The starting design is a nanobody of 119 residues that sets all three of its CDR loops against its target, a DUF4176 domain-containing protein from Bacillus. The structures here are computed, and every gain or loss in binding is a prediction, not a measurement. Residues are numbered sequentially along each chain, without an antibody numbering scheme.

Target: MGQNLELELLPIGSVIMFKDWEHPLMVYGRKQMDSETKRTWDYVCCYFPHGNISSEYNFFLNHEDISSVLHLGFINEAELEFQKLFKKEVEEKR

Starting nanobody: QVQLVESGGGLVQAGGSLRLSCAASGSIFSVANLGWYRQAPGKQRELVAAINSGGRTNYADSVKGRFTISRDNAKNTVYLQMNSLKPGDTAVYYCNLRALKRRSPVDYWGQGTQVTVSS

In silico complex, binder last:
Amino acid sequence: MGQNLELELLPIGSVIMFKDWEHPLMVYGRKQMDSETKRTWDYVCCYFPHGNISSEYNFFLNHEDISSVLHLGFINEAELEFQKLFKKEVEEKR
Amino acid sequence: QVQLVESGGGLVQAGGSLRLSCAASGSIFSVANLGWYRQAPGKQRELVAAINSGGRTNYADSVKGRFTISRDNAKNTVYLQMNSLKPGDTAVYYCNLRALKRRSPVDYWGQGTQVTVSS
């Protein structure tokens, strides 16, 4: 029995490659504002497998910056429900 | 934030060997790209050898087959084994650590260690 899965953003815990950088990152936040640049980004990432070792190594990036997805994070009913909020946000203009 | 301390330089006769070490502080050594650069008097700093976080190496043509870069992530240390040394290898050798920070790579440098090869 398959489930029709439609994700607007990657789940928390997804492991990705950023542009041409050679070491993987992990998604641990979504739709976060970076107070330094005052921009909202699709993702906040940390080094994998190290995790969030300090605020100096928080990486703000958008989905288009991801060159590949090595692992998709855990998805349950709560995650699918949360994805609907991202879909509404994307469908709205600024 | 990251500090790099080189050791192992010195005076050696042509044909001899030296092993350089660079100890790094901080928590990001294992995710970083490491390298050795050198600068001779009156010349620009040039890459000698590099090793990425996955262990893939890259060498300048002038040192291939004579120099070997390696890393020990447990000791936060990168090495340069220099064999069959020539007077032209005389230079200050610098350790480099390159890591992603925010959205861009950042380089950290040691203060350098002198290598002098006498003929």

In CDR1, Ile28 rests on the target's Tyr57, Ser30 hydrogen bonds to its His50, and Val31 lies against its His23, Tyr47 and His50. In CDR2, Asn52 and Ser53 hydrogen bond to the target's Glu22 and His23, respectively. From CDR3, Leu100 nestles among the target's Phe18, Trp21, Leu25, Tyr47 and Phe59, and Arg102 forms salt bridges with its Asp34 and Glu36. Each step mutates the working design, the best nanobody so far, and is judged against it.

What happens on changing isoleucine 28 to tyrosine and arginine 103 to glycine? Predicted affinity decreases sharply. Arg103 lies on the target's Trp41, pairs with Asp65 and hydrogen bonds to the Phe60 backbone. Glycine has no side chain for this, and tyrosine may crowd the target's Tyr57, but the mutant's placement is too uncertain to tell.

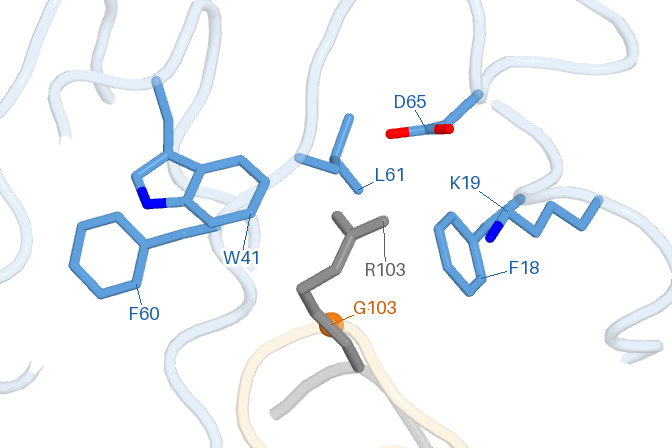
Arginine 103 to glycine near the target's Trp41, Phe60 and Asp65, with the old side chain gray, the new orange and target residues blue. These views use one predicted model apiece and draw its polar contacts as dashes; only those that persist from model to model count as bonds in the text.

How does the nanobody take isoleucine 28 to valine, asparagine 33 to lysine and leucine 100 to proline? The set is predicted to destabilize the complex greatly. No reliable binding geometry emerges. Proline is a plausible culprit: it lacks leucine's reach and an amide hydrogen, and the Leu100 backbone hydrogen bonds to the target's Tyr47.

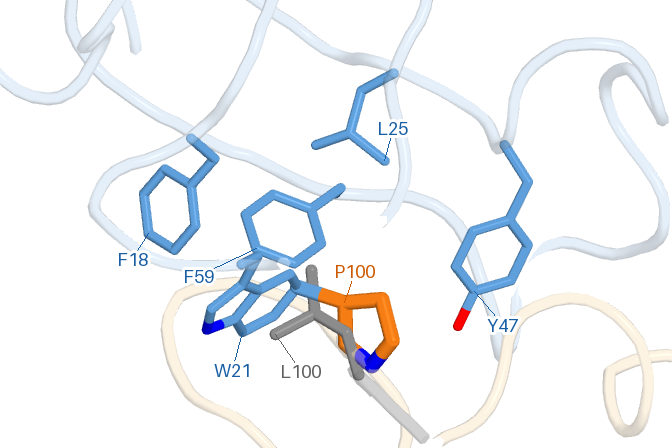
Leucine 100 to proline, with the target's Phe18, Trp21, Tyr47 and Phe59.

What about isoleucine 28 to aspartate with asparagine 33 to glutamate? This pair is far inferior by the score, and its position on the target is uncertain. Aspartate may suit the target's Tyr57 ring poorly, while glutamate could repel its nearby Glu22.

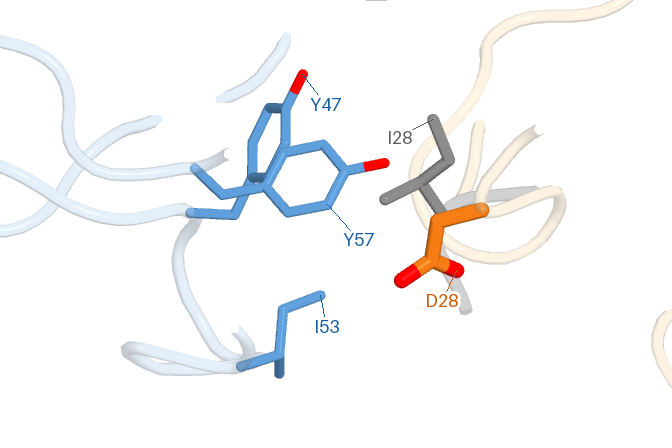
Isoleucine 28 to aspartate, beside the target's Tyr47, Ile53 and Tyr57.

What follows from asparagine 52 to histidine and arginine 103 to histidine? They are expected to reduce affinity. His52 keeps the hydrogen bond to the target's Glu22. His103 touches the target's Asp34, Trp41 and Phe60 but gives up the Asp65 salt bridge, a possible cost. The starting nanobody remains the working design.

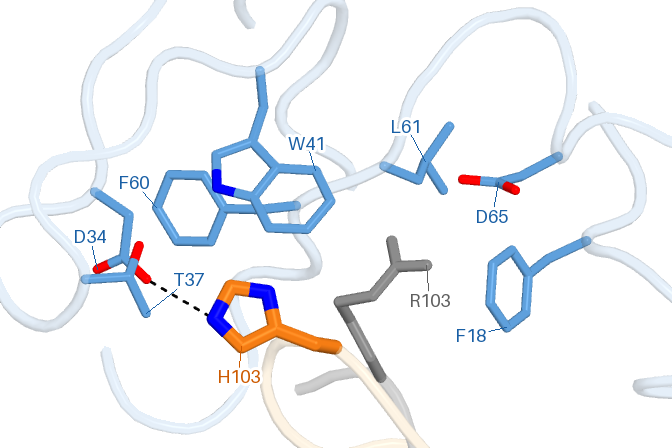
Arginine 103 to histidine, with the target's Asp34, Trp41, Phe60 and Asp65.

And serine 30 to asparagine with arginine 102 to phenylalanine? Predicted affinity decreases, with no dependable model of the complex. Phenylalanine cannot form salt bridges with the target's Asp34 and Glu36, and asparagine may fit its His50 differently.

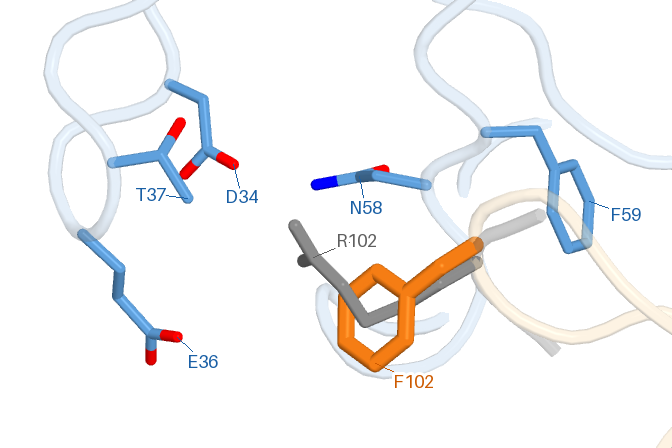
Arginine 102 to phenylalanine, near the target's Asp34 and Glu36.

What comes of serine 27 to tryptophan, asparagine 52 to threonine and glycine 54 to proline? The trio is predicted to stabilize the complex and becomes the working design. Ser27 only grazes the target's Ile53, whereas Trp27 spreads over Tyr47, His50, Ile53 and Tyr57, a largely aromatic patch suited to a broad ring. Thr52 keeps the hydrogen bond to the target's Glu22, and both it and Pro54 press against that residue. The binder's Lys101 also gains a salt bridge to the target's Glu56. Any of these could contribute.

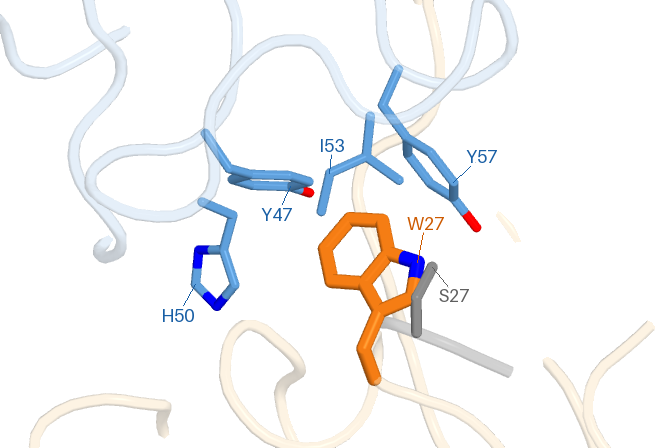
Serine 27 to tryptophan, with the target's Tyr47, His50, Ile53 and Tyr57.

How do serine 53 to glutamine and arginine 98 to leucine fare? They are expected to reduce affinity severely. Gln53 preserves serine's contacts with the target's His23, and Leu98 meets its Trp21 more fully than arginine does, so the contacts leave this loss unexplained.

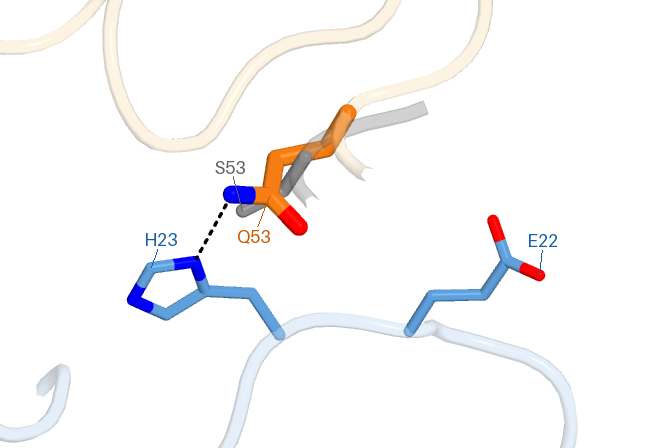
Serine 53 to glutamine, beside the target's Glu22 and His23.

What is the effect of proline 54 to leucine and arginine 102 to glutamine? The mutant is inferior by the score. Leu54 still touches the target's Glu22. Neutral Gln102 hydrogen bonds to the target's Glu56 backbone but loses Asp34 and Phe60, and the binder's Arg103 also parts from Asp34. Lost charge pairing is the likelier cause.

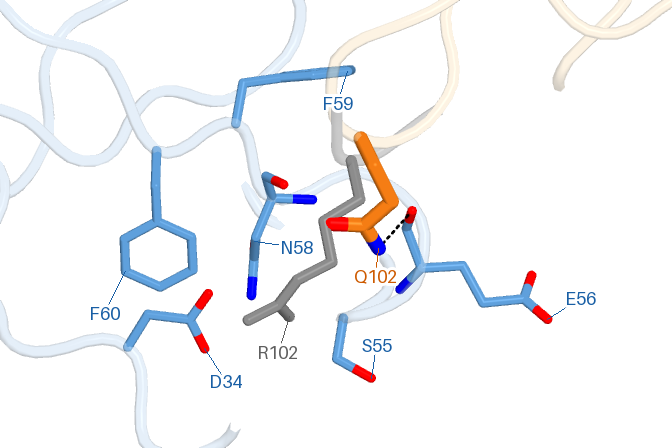
Arginine 102 to glutamine, with the target's Asp34, Glu56 and Phe60.

Where do serine 53 to tyrosine, lysine 101 to arginine and arginine 102 to asparagine lead? Predicted affinity decreases steeply, and the nanobody finds no convincing placement. Arg101 retains a positive charge, but Asn102 cannot make the salt bridge to the target's Asp34, and Tyr53 may be too bulky beside its His23.

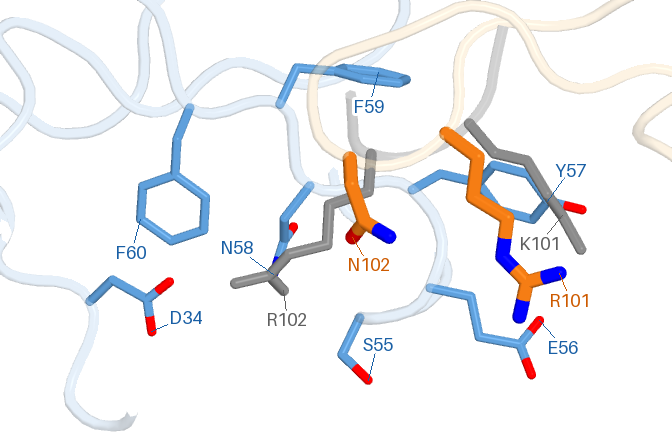
Lysine 101 to arginine and arginine 102 to asparagine, near the target's Asp34, Glu56 and Tyr57.

What if the mutations are isoleucine 28 to valine and alanine 99 to valine? Predicted affinity increases, and both are carried forward. Val28 keeps the target's Tyr57 but lets go of Tyr47, while Val99 only brushes its Trp21, Tyr47 and Tyr57. The contacts offer no clear reason for the gain.

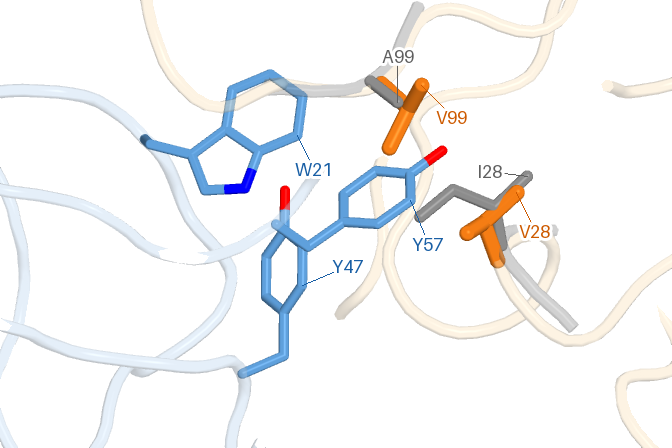
Isoleucine 28 to valine and alanine 99 to valine, with the target's Trp21, Tyr47 and Tyr57.

How does valine 28 to isoleucine work alongside arginine 102 to leucine? The pair is predicted to destabilize the complex. Ile28 regains the target's Tyr47, but Leu102 merely skims the surface, losing arginine's hydrogen bonds and its salt bridges to the target's Asp34 and Glu36. This acidic spot seems to call for a positive charge.

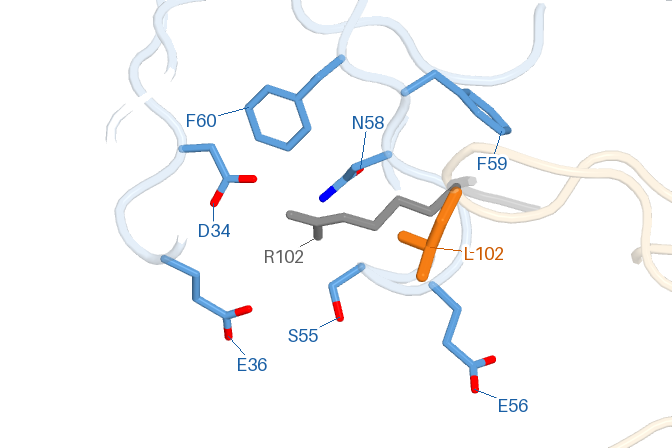
Arginine 102 to leucine, near the target's Asp34, Glu36, Asn58 and Phe60.

What do asparagine 33 to lysine and arginine 103 to valine bring? They are expected to enhance affinity, and both join the working design. Lys33 lies on the target's Trp21, as asparagine does. Val103 trades a salt bridge with the target's Asp34 for nonpolar contact with Trp41 and Phe60. The binder's Arg102 now makes backbone hydrogen bonds with the target's Asn58 and Phe60 in place of Glu56. A compact, branched valine may help seat the loop, though its share cannot be separated from lysine's.

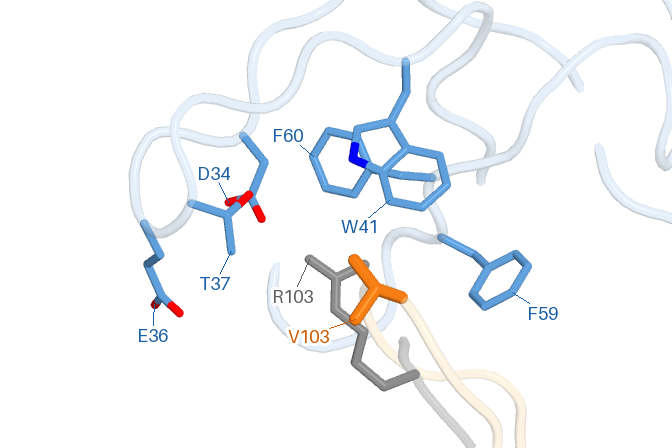
Arginine 103 to valine, with the target's Asp34, Trp41 and Phe60.

What results from serine 30 to asparagine, leucine 100 to phenylalanine and arginine 102 to tyrosine? This mutant is greatly inferior by the score. Phe100 reproduces leucine's contacts, but Asn30 loses the hydrogen bond to the target's His50. Tyr102 keeps the backbone bonds while forfeiting both salt bridges. These polar losses probably matter, though phenylalanine could also be a tight fit.

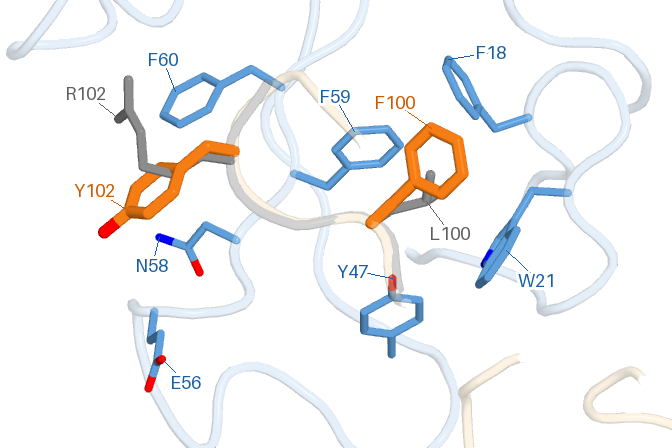
Leucine 100 to phenylalanine and arginine 102 to tyrosine, with the target's Phe18, Trp21, Phe59 and Phe60.

How about proline 54 to arginine, threonine 57 to isoleucine and valine 103 to arginine? Predicted affinity decreases. Arg54 touches the target's Glu22, as proline does, and the binder's position 57 stays off the interface. Arg103 keeps the target's Trp41 but loses Phe60, and Arg102 loses its backbone bond to the target's Asn58, suggesting a less well seated CDR3.

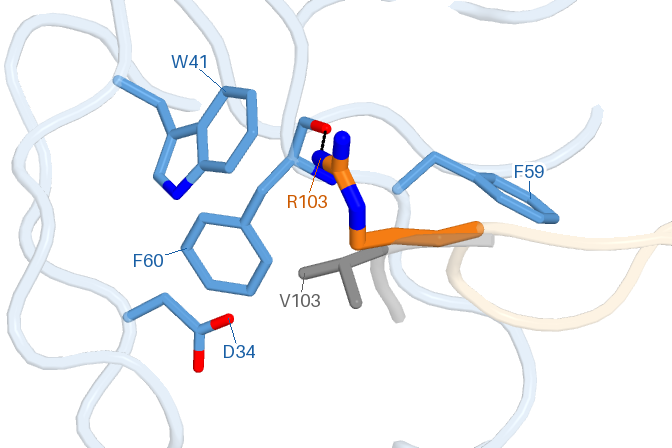
Valine 103 to arginine, beside the target's Trp41 and Phe60.

What happens with lysine 33 to asparagine, valine 99 to alanine and valine 103 to arginine? These reversions are expected to reduce affinity. Contacts at 33 and 99 change little. Arg103 leaves the target's Trp41 and Phe60 for a salt bridge with Glu36, and Arg102 loses its backbone bonds to the target's Asn58 and Phe60. The new charge pair apparently does not make up for them.

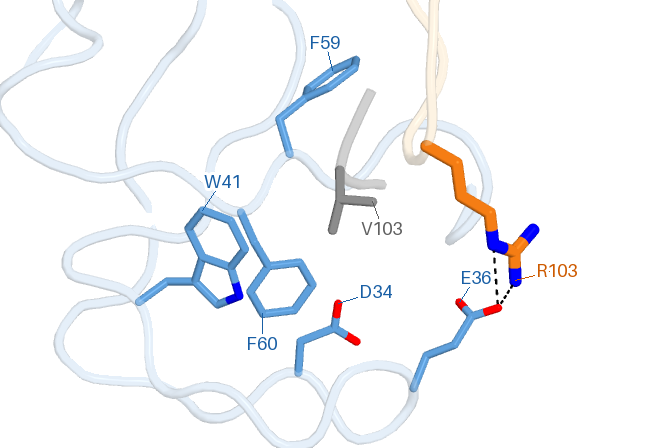
Valine 103 to arginine, with the target's Glu36, Trp41 and Phe60.

How do lysine 33 to arginine and valine 103 to isoleucine compare? Together they are inferior by the score. Arg33 still meets the target's Trp21, and Ile103 its Trp41 and Phe60. Both are larger than what they replace, but the contacts reveal no cause.

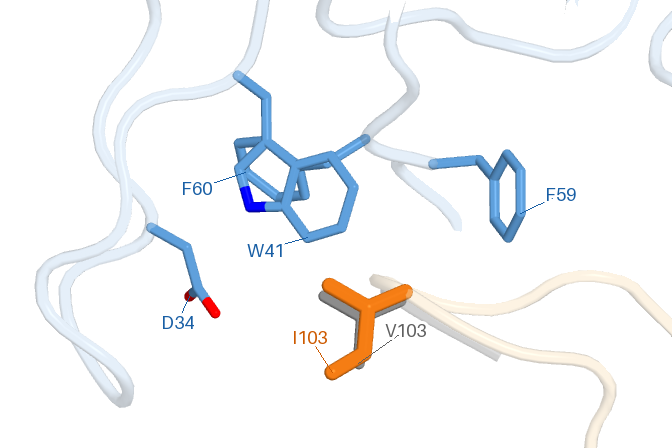
Valine 103 to isoleucine, beside the target's Trp41 and Phe60.

And what of tryptophan 27 to leucine with leucine 100 to lysine? They are predicted to destabilize the complex strongly. Leu27 loses the target's Tyr47 and Tyr57 and scarcely reaches His50. Lys100 keeps the target's Trp21 and the backbone bond to Tyr47 but loses Phe18 and Phe59. Shrinking one hydrophobic anchor and putting a charge on the other likely explains the drop.

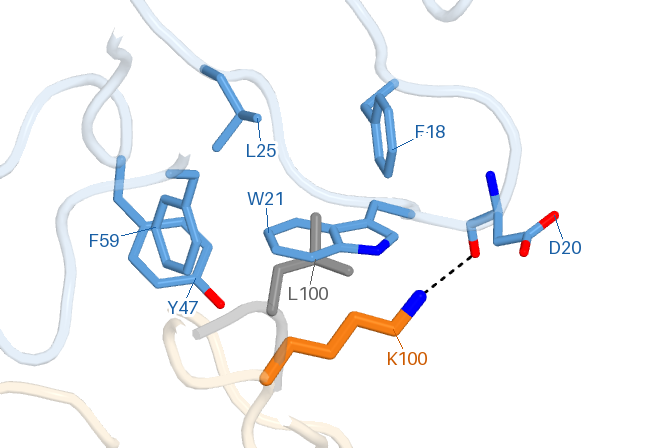
Leucine 100 to lysine, with the target's Phe18, Trp21, Tyr47 and Phe59.

The best nanobody overall is the working design reached by adding Lys33 and Val103, which also carries Trp27, Val28, Thr52, Pro54 and Val99. It is far superior to the start by the score, and its interface is modelled with confidence.

Final nanobody: QVQLVESGGGLVQAGGSLRLSCAASGWVFSVAKLGWYRQAPGKQRELVAAITSPGRTNYADSVKGRFTISRDNAKNTVYLQMNSLKPGDTAVYYCNLRVLKRVSPVDYWGQGTQVTVSS

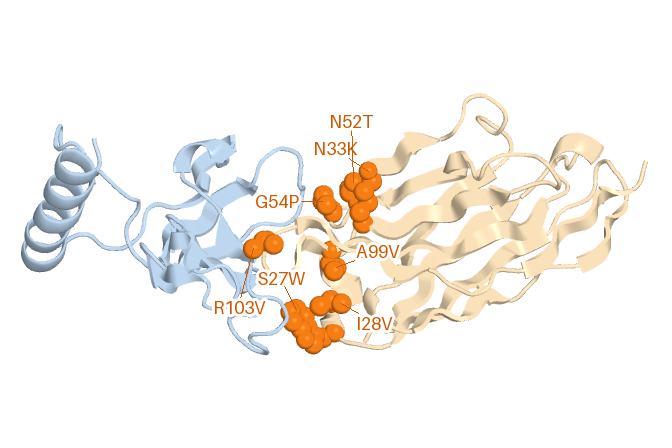
The whole final complex, with the target pale blue, the nanobody pale orange and side chains that differ from the start as orange spheres.

Because mutations came in groups, each preference is an inference. The predictions favor covering the target's aromatic patches: a broad ring at binder position 27 against Tyr47, His50 and Tyr57, leucine at 100 among Phe18, Trp21 and Phe59, and a compact valine at 103 on Trp41 and Phe60. They favor positive charge facing the target's acids, with Arg102 at Asp34 and Glu36, Lys101 at Glu56 and the binder's Arg56 at Glu22. Small hydroxyl side chains at 30, 52 and 53 suit the target's His50, Glu22 and His23, respectively. They disfavor a neutral residue at 102, proline or charge at 100, acids at 28 and 33, and larger side chains at 30 and 53.